The target is a CdiI immunity protein domain from Mycobacteriaceae. Its binding site is a set of helices and the loops adjoining them, which offer a mix of charged, polar and nonpolar side chains.

Target sequence: MSDCPVPYDVEQFFGAYFHQDWPFEADDWQGIVDQYSGSATRTPRQLQTLATHIDELRGSCPDSELPTAMMDMGGFYDPRPEMTYTEWLGHVAERLRHHAATSDDSGASRTL

Starting minibinder: PPPPRLRRDRVAVYFRVPADDPEALEEGVRASLIPGYRIIGIRLRPELTPEGEMLAVNVVLVLEEEVQ

Modelled complex:
Amino acid sequence: MSDCPVPYDVEQFFGAYFHQDWPFEADDWQGIVDQYSGSATRTPRQLQTLATHIDELRGSCPDSELPTAMMDMGGFYDPRPEMTYTEWLGHVAERLRHHAATSDDSGASRTL
Amino acid sequence: PPPPRLRRDRVAVYFRVPADDPEALEEGVRASLIPGYRIIGIRLRPELTPEGEMLAVNVVLVLEEEVQ
Repeated sequence: MSDCPVPYDVEQFFGAYFHQDWPFEADDWQGIVDQYSGSATRTPRQLQTLATHIDELRGSCPDSELPTAMMDMGGFYDPRPEMTYTEWLGHVAERLRHHAATSDDSGASRTL
Repeated sequence: PPPPRLRRDRVAVYFRVPADDPEALEEGVRASLIPGYRIIGIRLRPELTPEGEMLAVNVVLVLEEEVQ
């Protein structure tokens, strides 16, 4: 019934990182999530916030509307038929949270 | 704060070009430029009537911070 509201950080993530040439930057979608999360400009809090917003999107937007939402954001990825968009977005959010947790630990090391 | 040397910032910018105002493309691109960033991608998505007539083109412009 309602439109799919897309938070600004979600729109930027998919539009800027899943752009038309993303397959030249990573072998799979996990690689794109890793590239985004490994940027020194991303804090653990930003990754957690993005993951939360992605979970909210997939929880509020029917799966049948998510392909259109992805297209509107400019994201070039279709997880089907292997996964629904709802399932895929859940995996994206979980991977972002994993990076956030791991990044908290790595900030104390100076050996490299 | 300056971005890290190894990872560059990216921004996606969205604008609409009505079919009856093609000059809006140039204006949209110009308004979207960011000093120190270069265009690395563009997506054009037609907006059609149910009859298939073009109303506009929706543009996504991807900008990435330049490496010095």

All structures and effects on binding described here come from computer prediction, with no laboratory testing. Each mutant is built on the template, the best design so far. Mutated residues always belong to the binder, and the residues they touch belong to the target.

The first mutant combines Arg8 to Tyr, Arg10 to Leu and Arg43 to Lys. Loop residue Arg8 grazes Tyr17, and Arg43, on the second strand, rests on Phe76. Arg10, on the first strand, lies against Ala16 and Tyr17, hydrogen-bonds to His19 and the Ala16 backbone, and forms a salt bridge with Glu25. These mutations undermine the predicted interaction, and no reliable pose emerges. Leucine's inability to make arginine's polar bonds may contribute.

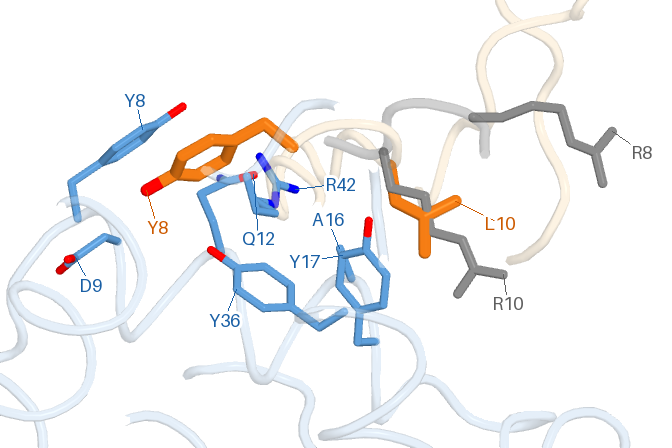
Arg10 to Leu and Arg8 to Tyr, overlaid on the template's pose near target Ala16 and Tyr17, with old side chains gray, new ones orange and target residues blue. Only one of the repeated predictions is pictured each time, with dashes for its possible hydrogen bonds; some don't hold up in repeat predictions, and the text doesn't count them.

Next come Pro3 to Arg, Arg45 to Ile and Val60 to Thr. Pro3 has no lasting contact, and third-strand Val60 brushes Asp72, Met73 and Gly74. Second-strand Arg45 leans on Met71 and pairs with Asp72. Grafting these onto the template loosens its modelled grip, leaving the placement uncertain. Isoleucine cannot keep the salt bridge, though that may not be the cause.

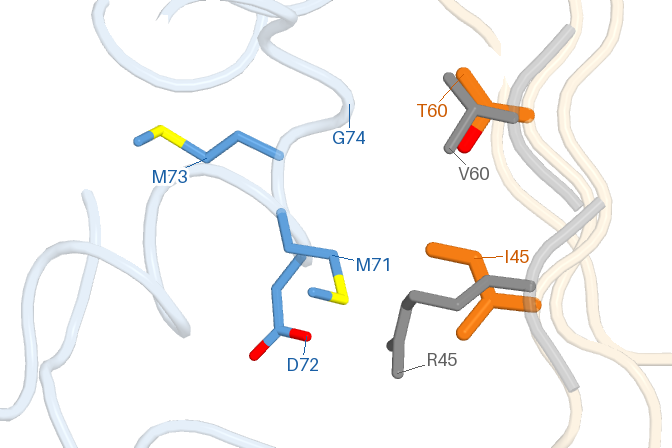
Arg45 to Ile and Val60 to Thr beside target Met71 to Gly74.

Pro1 to Asn, Glu27 to Ala and Leu55 to Tyr alter terminal, helix and strand positions with no steady hold on the target. If tested, this mutant should come out ahead, and it becomes the template. Only Asn1 reaches the target, skimming Leu112, so contacts do not explain the gain.

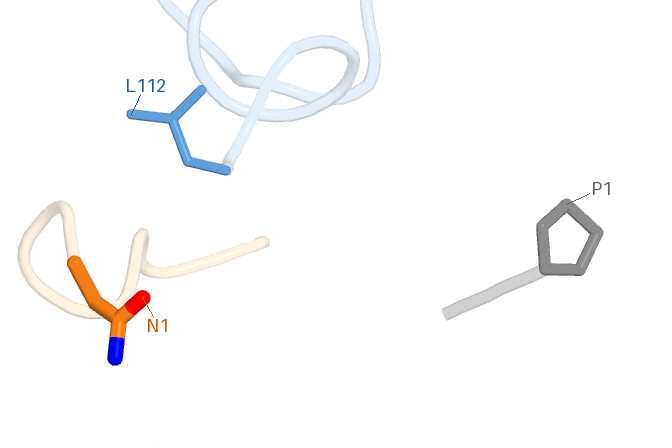
Pro1 to Asn near target Leu112, with the old binder overlaid on the new pose.

Arg10 to Phe and Tyr14 to Glu both change the first strand. Arg10 holds the Ala16 region and Glu25, while Tyr14 sits against Glu11 and Met73 and hydrogen-bonds to the Met73 backbone. In simulations, this mutant binds far less favorably and has no dependable pose. It plausibly suffers both from losing a salt bridge and from placing an acid near Glu11.

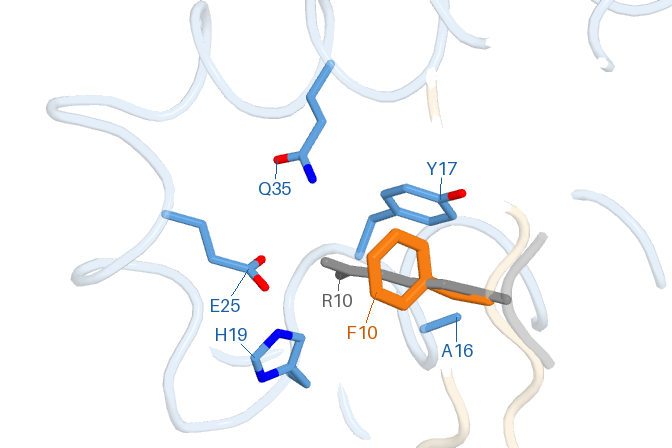
Arg10 to Phe, overlaid on the template's pose near target Ala16, Tyr17, His19 and Glu25.

Arg5 to Asn changes a loop residue with no stable partner, and Tyr14 to Trp enlarges the ring lying on Glu11 and Met73. Predicted binding is weaker, with the pose unresolved. Tryptophan may be too bulky here.

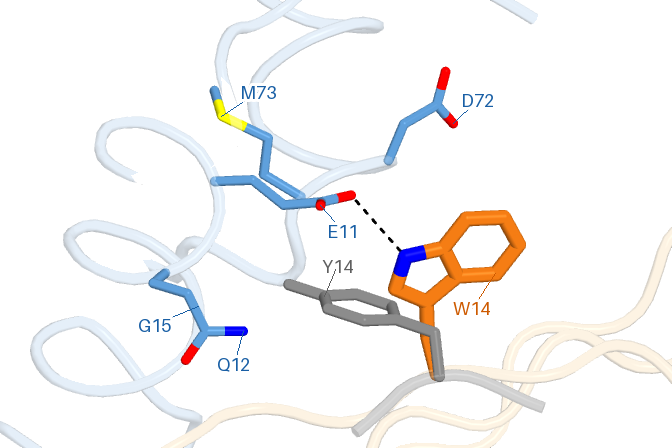
Tyr14 to Trp beside target Glu11 and Met73.

Tyr14 to Lys and Arg45 to Leu replace the contacts with Glu11 and Met73 and with Met71 and Asp72. The computed interaction is undermined, and the binder is not reliably placed. Lysine could complement Glu11 in charge, but lacks the flat ring this surface may prefer.

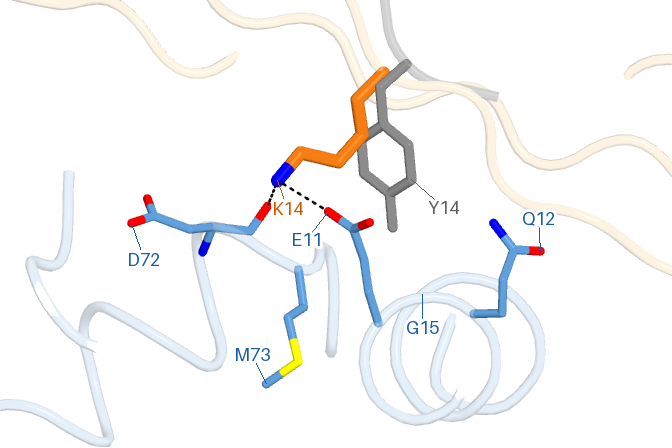
Tyr14 to Lys beside target Glu11 and Met73.

Another mutant carries Arg7 to Lys, Asp9 to Ser and Arg45 to Phe. In the template, loop residues Arg7 and Asp9 just reach Ala40 and Arg42, respectively, and Arg45 pairs with Asp72. The changes greatly loosen the predicted grip. Without a trustworthy pose, the lost charge pair is only one possible cause.

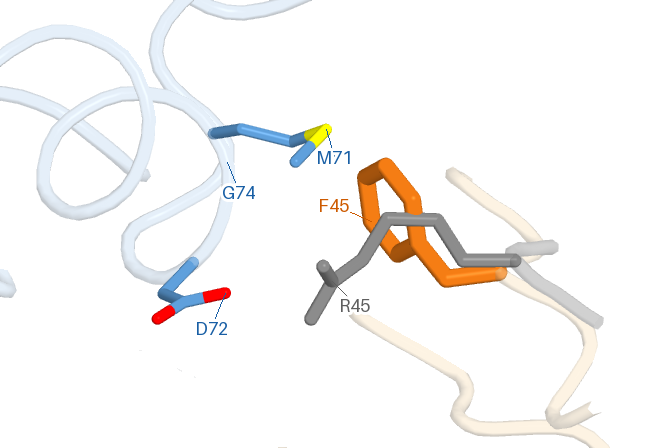
Arg45 to Phe, overlaid on the template's pose near target Met71 and Asp72.

Arg45 to Leu, at the Met71 and Asp72 contact, is now paired with Val62 to Arg, at a third-strand position resting on Ala16. This mutant should test about level with the template, which is retained. Leu45 keeps Met71, while Arg62 finds no steady partner. The binder shifts, so that its Asp9 hydrogen-bonds to Tyr17 and Ser39 and its Val60 meets Ala16. These gains may offset the losses, suggesting that the Asp72 salt bridge can be traded for other contacts.

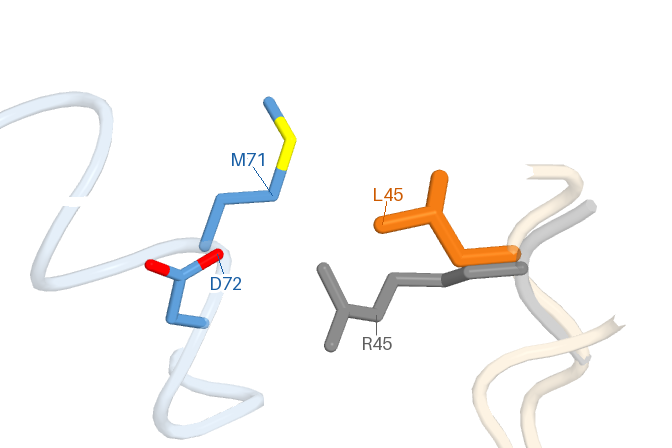
Arg45 to Leu beside target Met71 and Asp72.

Tyr14 to Phe removes the hydroxyl from the ring on Glu11 and Met73, and Arg43 to Tyr replaces the residue resting on Phe76. In simulations, this mutant binds far more favorably, and it becomes the template. Phe14 keeps the packing without the hydrogen bond. Tyr43 lies along His19, Gln20 and Asp21, hydrogen-bonding to His19 and Asp21. A ring with a polar tip seems well suited to this polar loop, although neither mutation is tried alone.

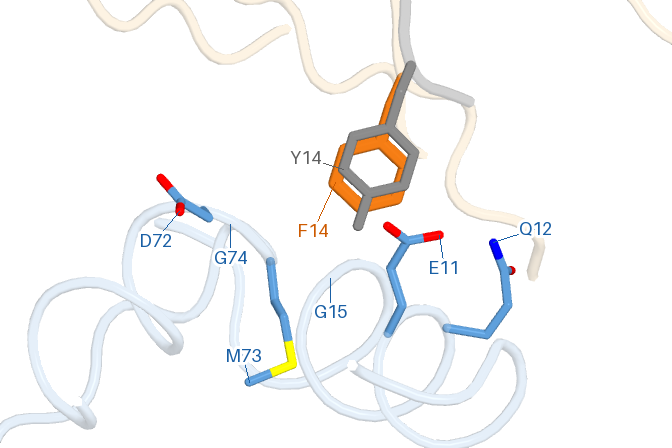
Tyr14 to Phe beside target Glu11 and Met73.

Arg8 to Gln, Arg10 to Leu and Ala12 to Leu follow. Arg8 brushes Tyr17, and Arg10 holds Ala16, Tyr17 and Glu25. First-strand Ala12 nestles against Gly15 and Ala16, making a backbone hydrogen bond to Gln12. Predicted binding is much weaker, with no convincing pose. Leucine may crowd the helix at position 12, and it forfeits the charge at position 10.

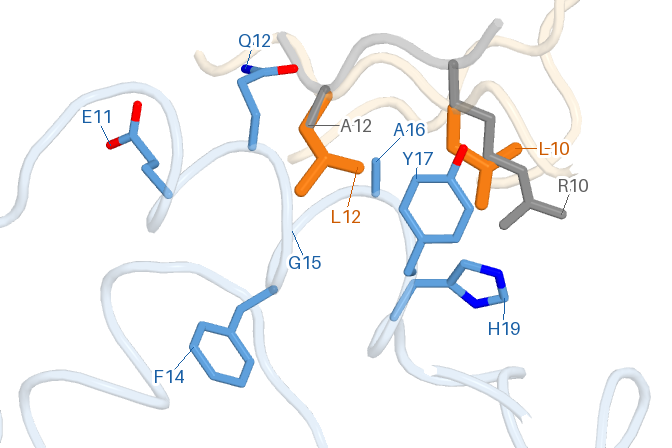
Arg10 to Leu and Ala12 to Leu, overlaid on the template's pose near target Gln12, Gly15, Ala16 and Tyr17.

Phe14 to Leu and Arg45 to Glu alter the ring on Glu11 and Met73 and the partner of Met71 and Asp72. The modelled interaction is badly undermined. The local packing survives, but the salt bridge goes and binder Arg7 loses its contact with Gly38. An acid near Asp72 is probably unwelcome, and leucine may cover less surface than a ring.

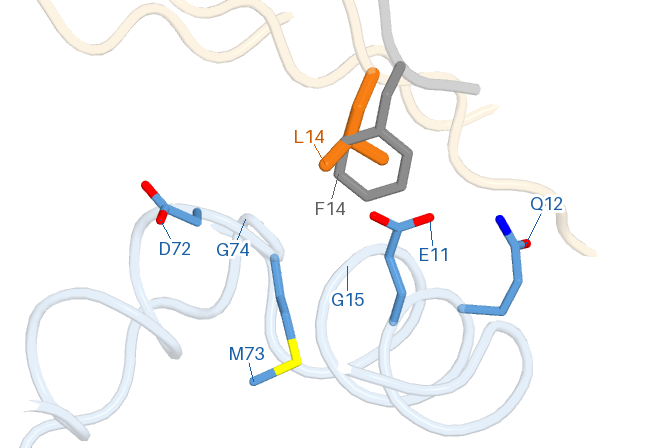
Phe14 to Leu beside target Glu11 and Met73.

The next mutant has Arg7 to Tyr, Ala12 to Ile and Tyr43 to Phe. Arg7 now lies on Gly38 and Ser39, Ala12 on Gly15 and Ala16, and Tyr43 bonds to His19 and Asp21. These mutations sharply loosen the computed grip and leave the pose in doubt. Bulk at position 12 and the missing hydroxyl at 43 are both plausible causes.

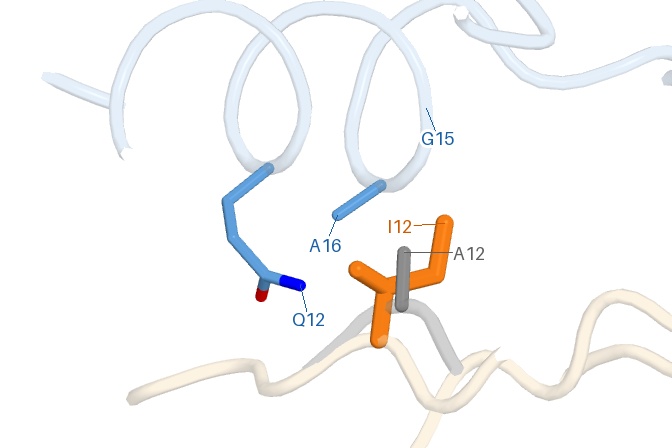
Ala12 to Ile beside target Gln12, Gly15 and Ala16.

Arg5 to Ile changes a residue that skims Ala40, and Tyr43 to Gly removes the side chain spanning His19 to Asp21. If tested, this mutant should fall behind the template. Ile5 has no lasting contact, Gly43 only grazes Gln20 and Phe76, and binder Arg7 leaves Gly38. Losing tyrosine's packing and hydrogen bonds is the likeliest reason.

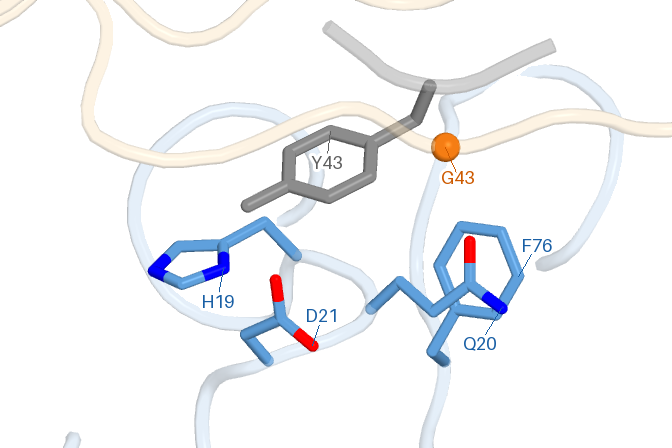
Tyr43 to Gly beside target His19, Gln20, Asp21 and Phe76.

Asp9 to Gln affects a light contact with Thr41 and Arg42, and Arg45 to His affects the contact with Met71 and Asp72. The simulated mutant binds far less favorably, without a settled pose. Histidine, shorter and mostly neutral, is probably a poor partner for Asp72, and glutamine gives up a negative charge near Arg42.

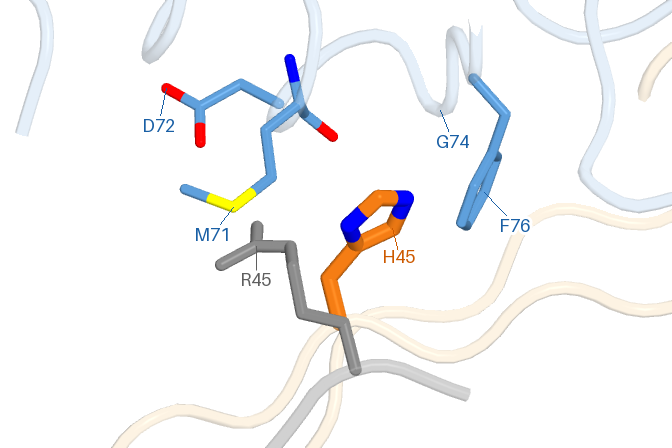
Arg45 to His, overlaid on the template's pose near target Met71 and Asp72.

Arg8 to Leu changes the residue brushing Tyr17, and Ala12 to Val enlarges the one against Gly15 and Ala16. Predicted binding is weaker. Leu8 still brushes Tyr17. Val12 keeps the backbone hydrogen bond but packs on Gln12 and Gly15, losing Ala16, and binder Arg7 leaves Gly38. Even a modest branch may spoil the close fit to the helix.

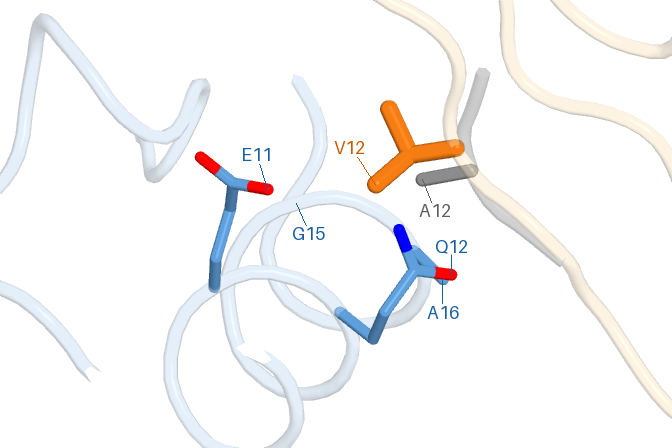
Ala12 to Val beside target Gln12, Gly15 and Ala16.

Phe14 to Met replaces the ring on Glu11 and Met73, while Ala19 to Pro and Gln68 to Ala change loop positions with no steady contacts. The predicted interaction is severely undermined. Met14 touches the same partners and the other two gain none, so contacts offer no explanation. A flexible chain may fit less well than a ring, or proline may disturb the binder's fold.

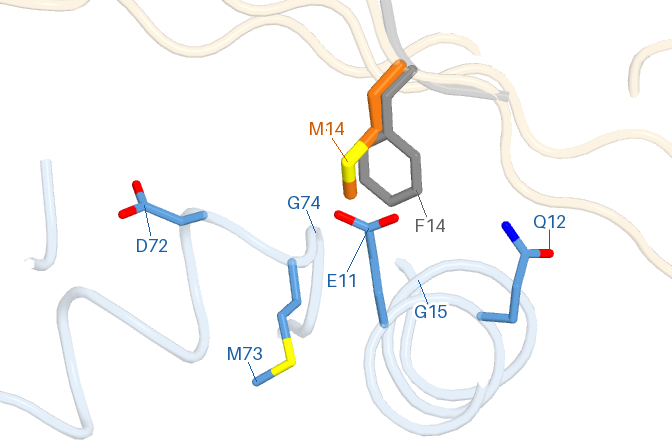
Phe14 to Met beside target Glu11 and Met73.

Arg10 to Asp reverses the charge paired with Glu25, and Ala12 to Gly removes the methyl against Gly15 and Ala16. Together they greatly loosen the modelled grip, and no reliable pose is found. Aspartate may repel Glu25, while glycine loses packing and may make the strand too flexible.

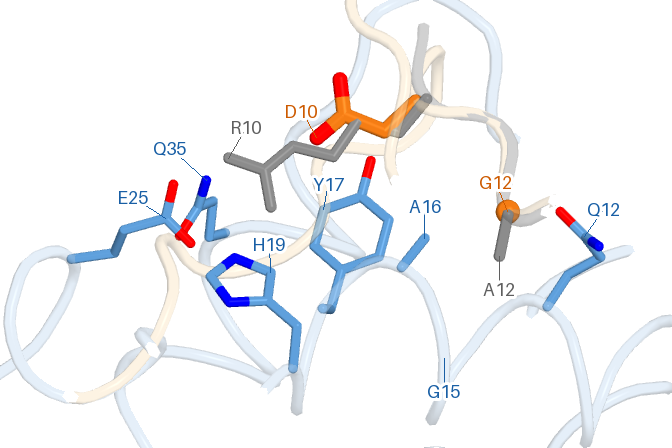
Arg10 to Asp and Ala12 to Gly, overlaid on the template's pose near target Gly15, Ala16 and Glu25.

Phe14 to Ile and Tyr43 to His replace the rings on Glu11 and Met73 and on His19 to Asp21. This mutant should test far behind the template. Ile14 retains only Glu11, and His43 rests on Phe76. The pose shifts, letting binder Arg10 hydrogen-bond to His19 but bringing binder Glu64 near the like charge of Glu25. Both smaller side chains appear to be poor substitutes.

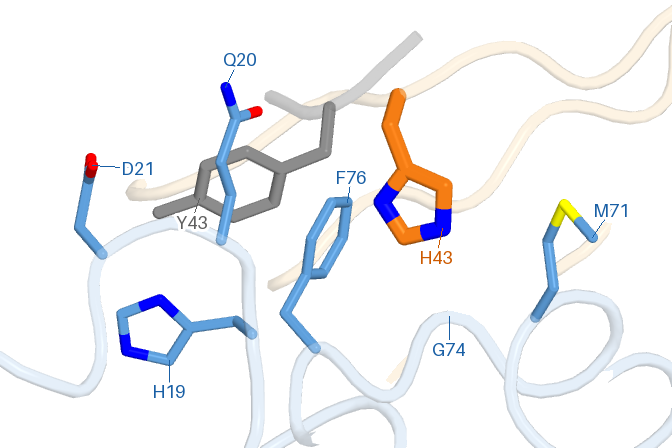
Tyr43 to His near target His19, Gln20, Asp21 and Phe76.

Asp9 to Glu, Arg10 to Asn and Phe14 to Ile alter a faint contact with Thr41 and Arg42, the hold on Ala16, Tyr17 and Glu25, and the ring on Glu11 and Met73. Predicted binding is much weaker. Glu9 gains hydrogen bonds to Tyr17, Ser39 and Thr41 and a salt bridge with Arg42. Asn10 keeps Ala16 and Tyr17 but loses Glu25, Ile14 keeps both partners, and binder Arg7 leaves Gly38 and Ser39. The new polar bonds apparently cannot repay the lost charge pair, ring and loop packing.

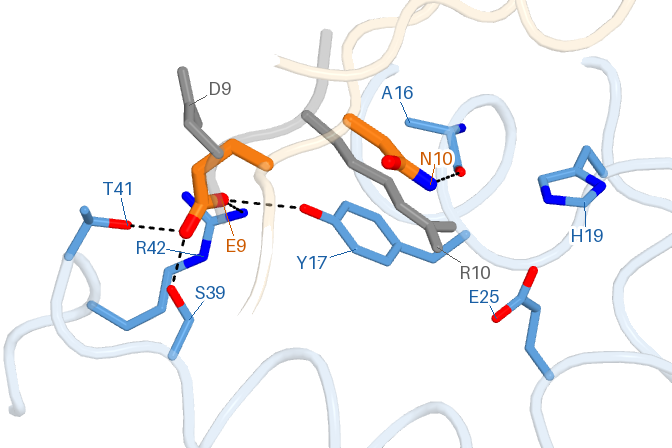
Arg10 to Asn and Asp9 to Glu, overlooking target Tyr17, Glu25, Ser39, Thr41 and Arg42.

The best design carries Pro1 to Asn, Tyr14 to Phe, Glu27 to Ala, Arg43 to Tyr and Leu55 to Tyr. It is predicted to bind far better than the starting design, with a confidently modelled interface.

Final sequence: NPPPRLRRDRVAVFFRVPADDPEALEAGVRASLIPGYRIIGIYLRPELTPEGEMYAVNVVLVLEEEVQ

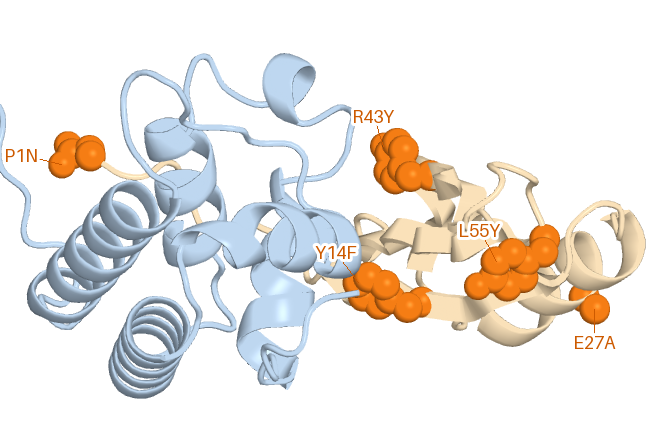
The final complex, with the target pale blue, the binder pale orange and side chains that differ from the start as orange spheres.

For this target, the predictions favor a first strand laid close against the Gln12 to Tyr17 helix. It needs a long, positive side chain at binder position 10 to reach Glu25, a small alanine at 12 against Gly15 and Ala16, and a six-membered aromatic ring at 14 on Glu11 and Met73, with phenylalanine in the best design. On the second strand, they favor tyrosine at 43 to pack and hydrogen-bond along His19 to Asp21, and arginine at 45 for Met71 and Asp72, although leucine is tolerated in one shifted pose. Binder Arg7 on Gly38 and Ser39, and binder Val62 on Ala16 and His19, complete the interface.

The predictions disfavor acids at binder positions 10, 14 and 45, larger residues or glycine at 12, tryptophan or nonaromatic residues at 14, and replacements for Tyr43 that give up its reach or hydroxyl. Because every mutant combines several mutations, these preferences are inferred from patterns across the series.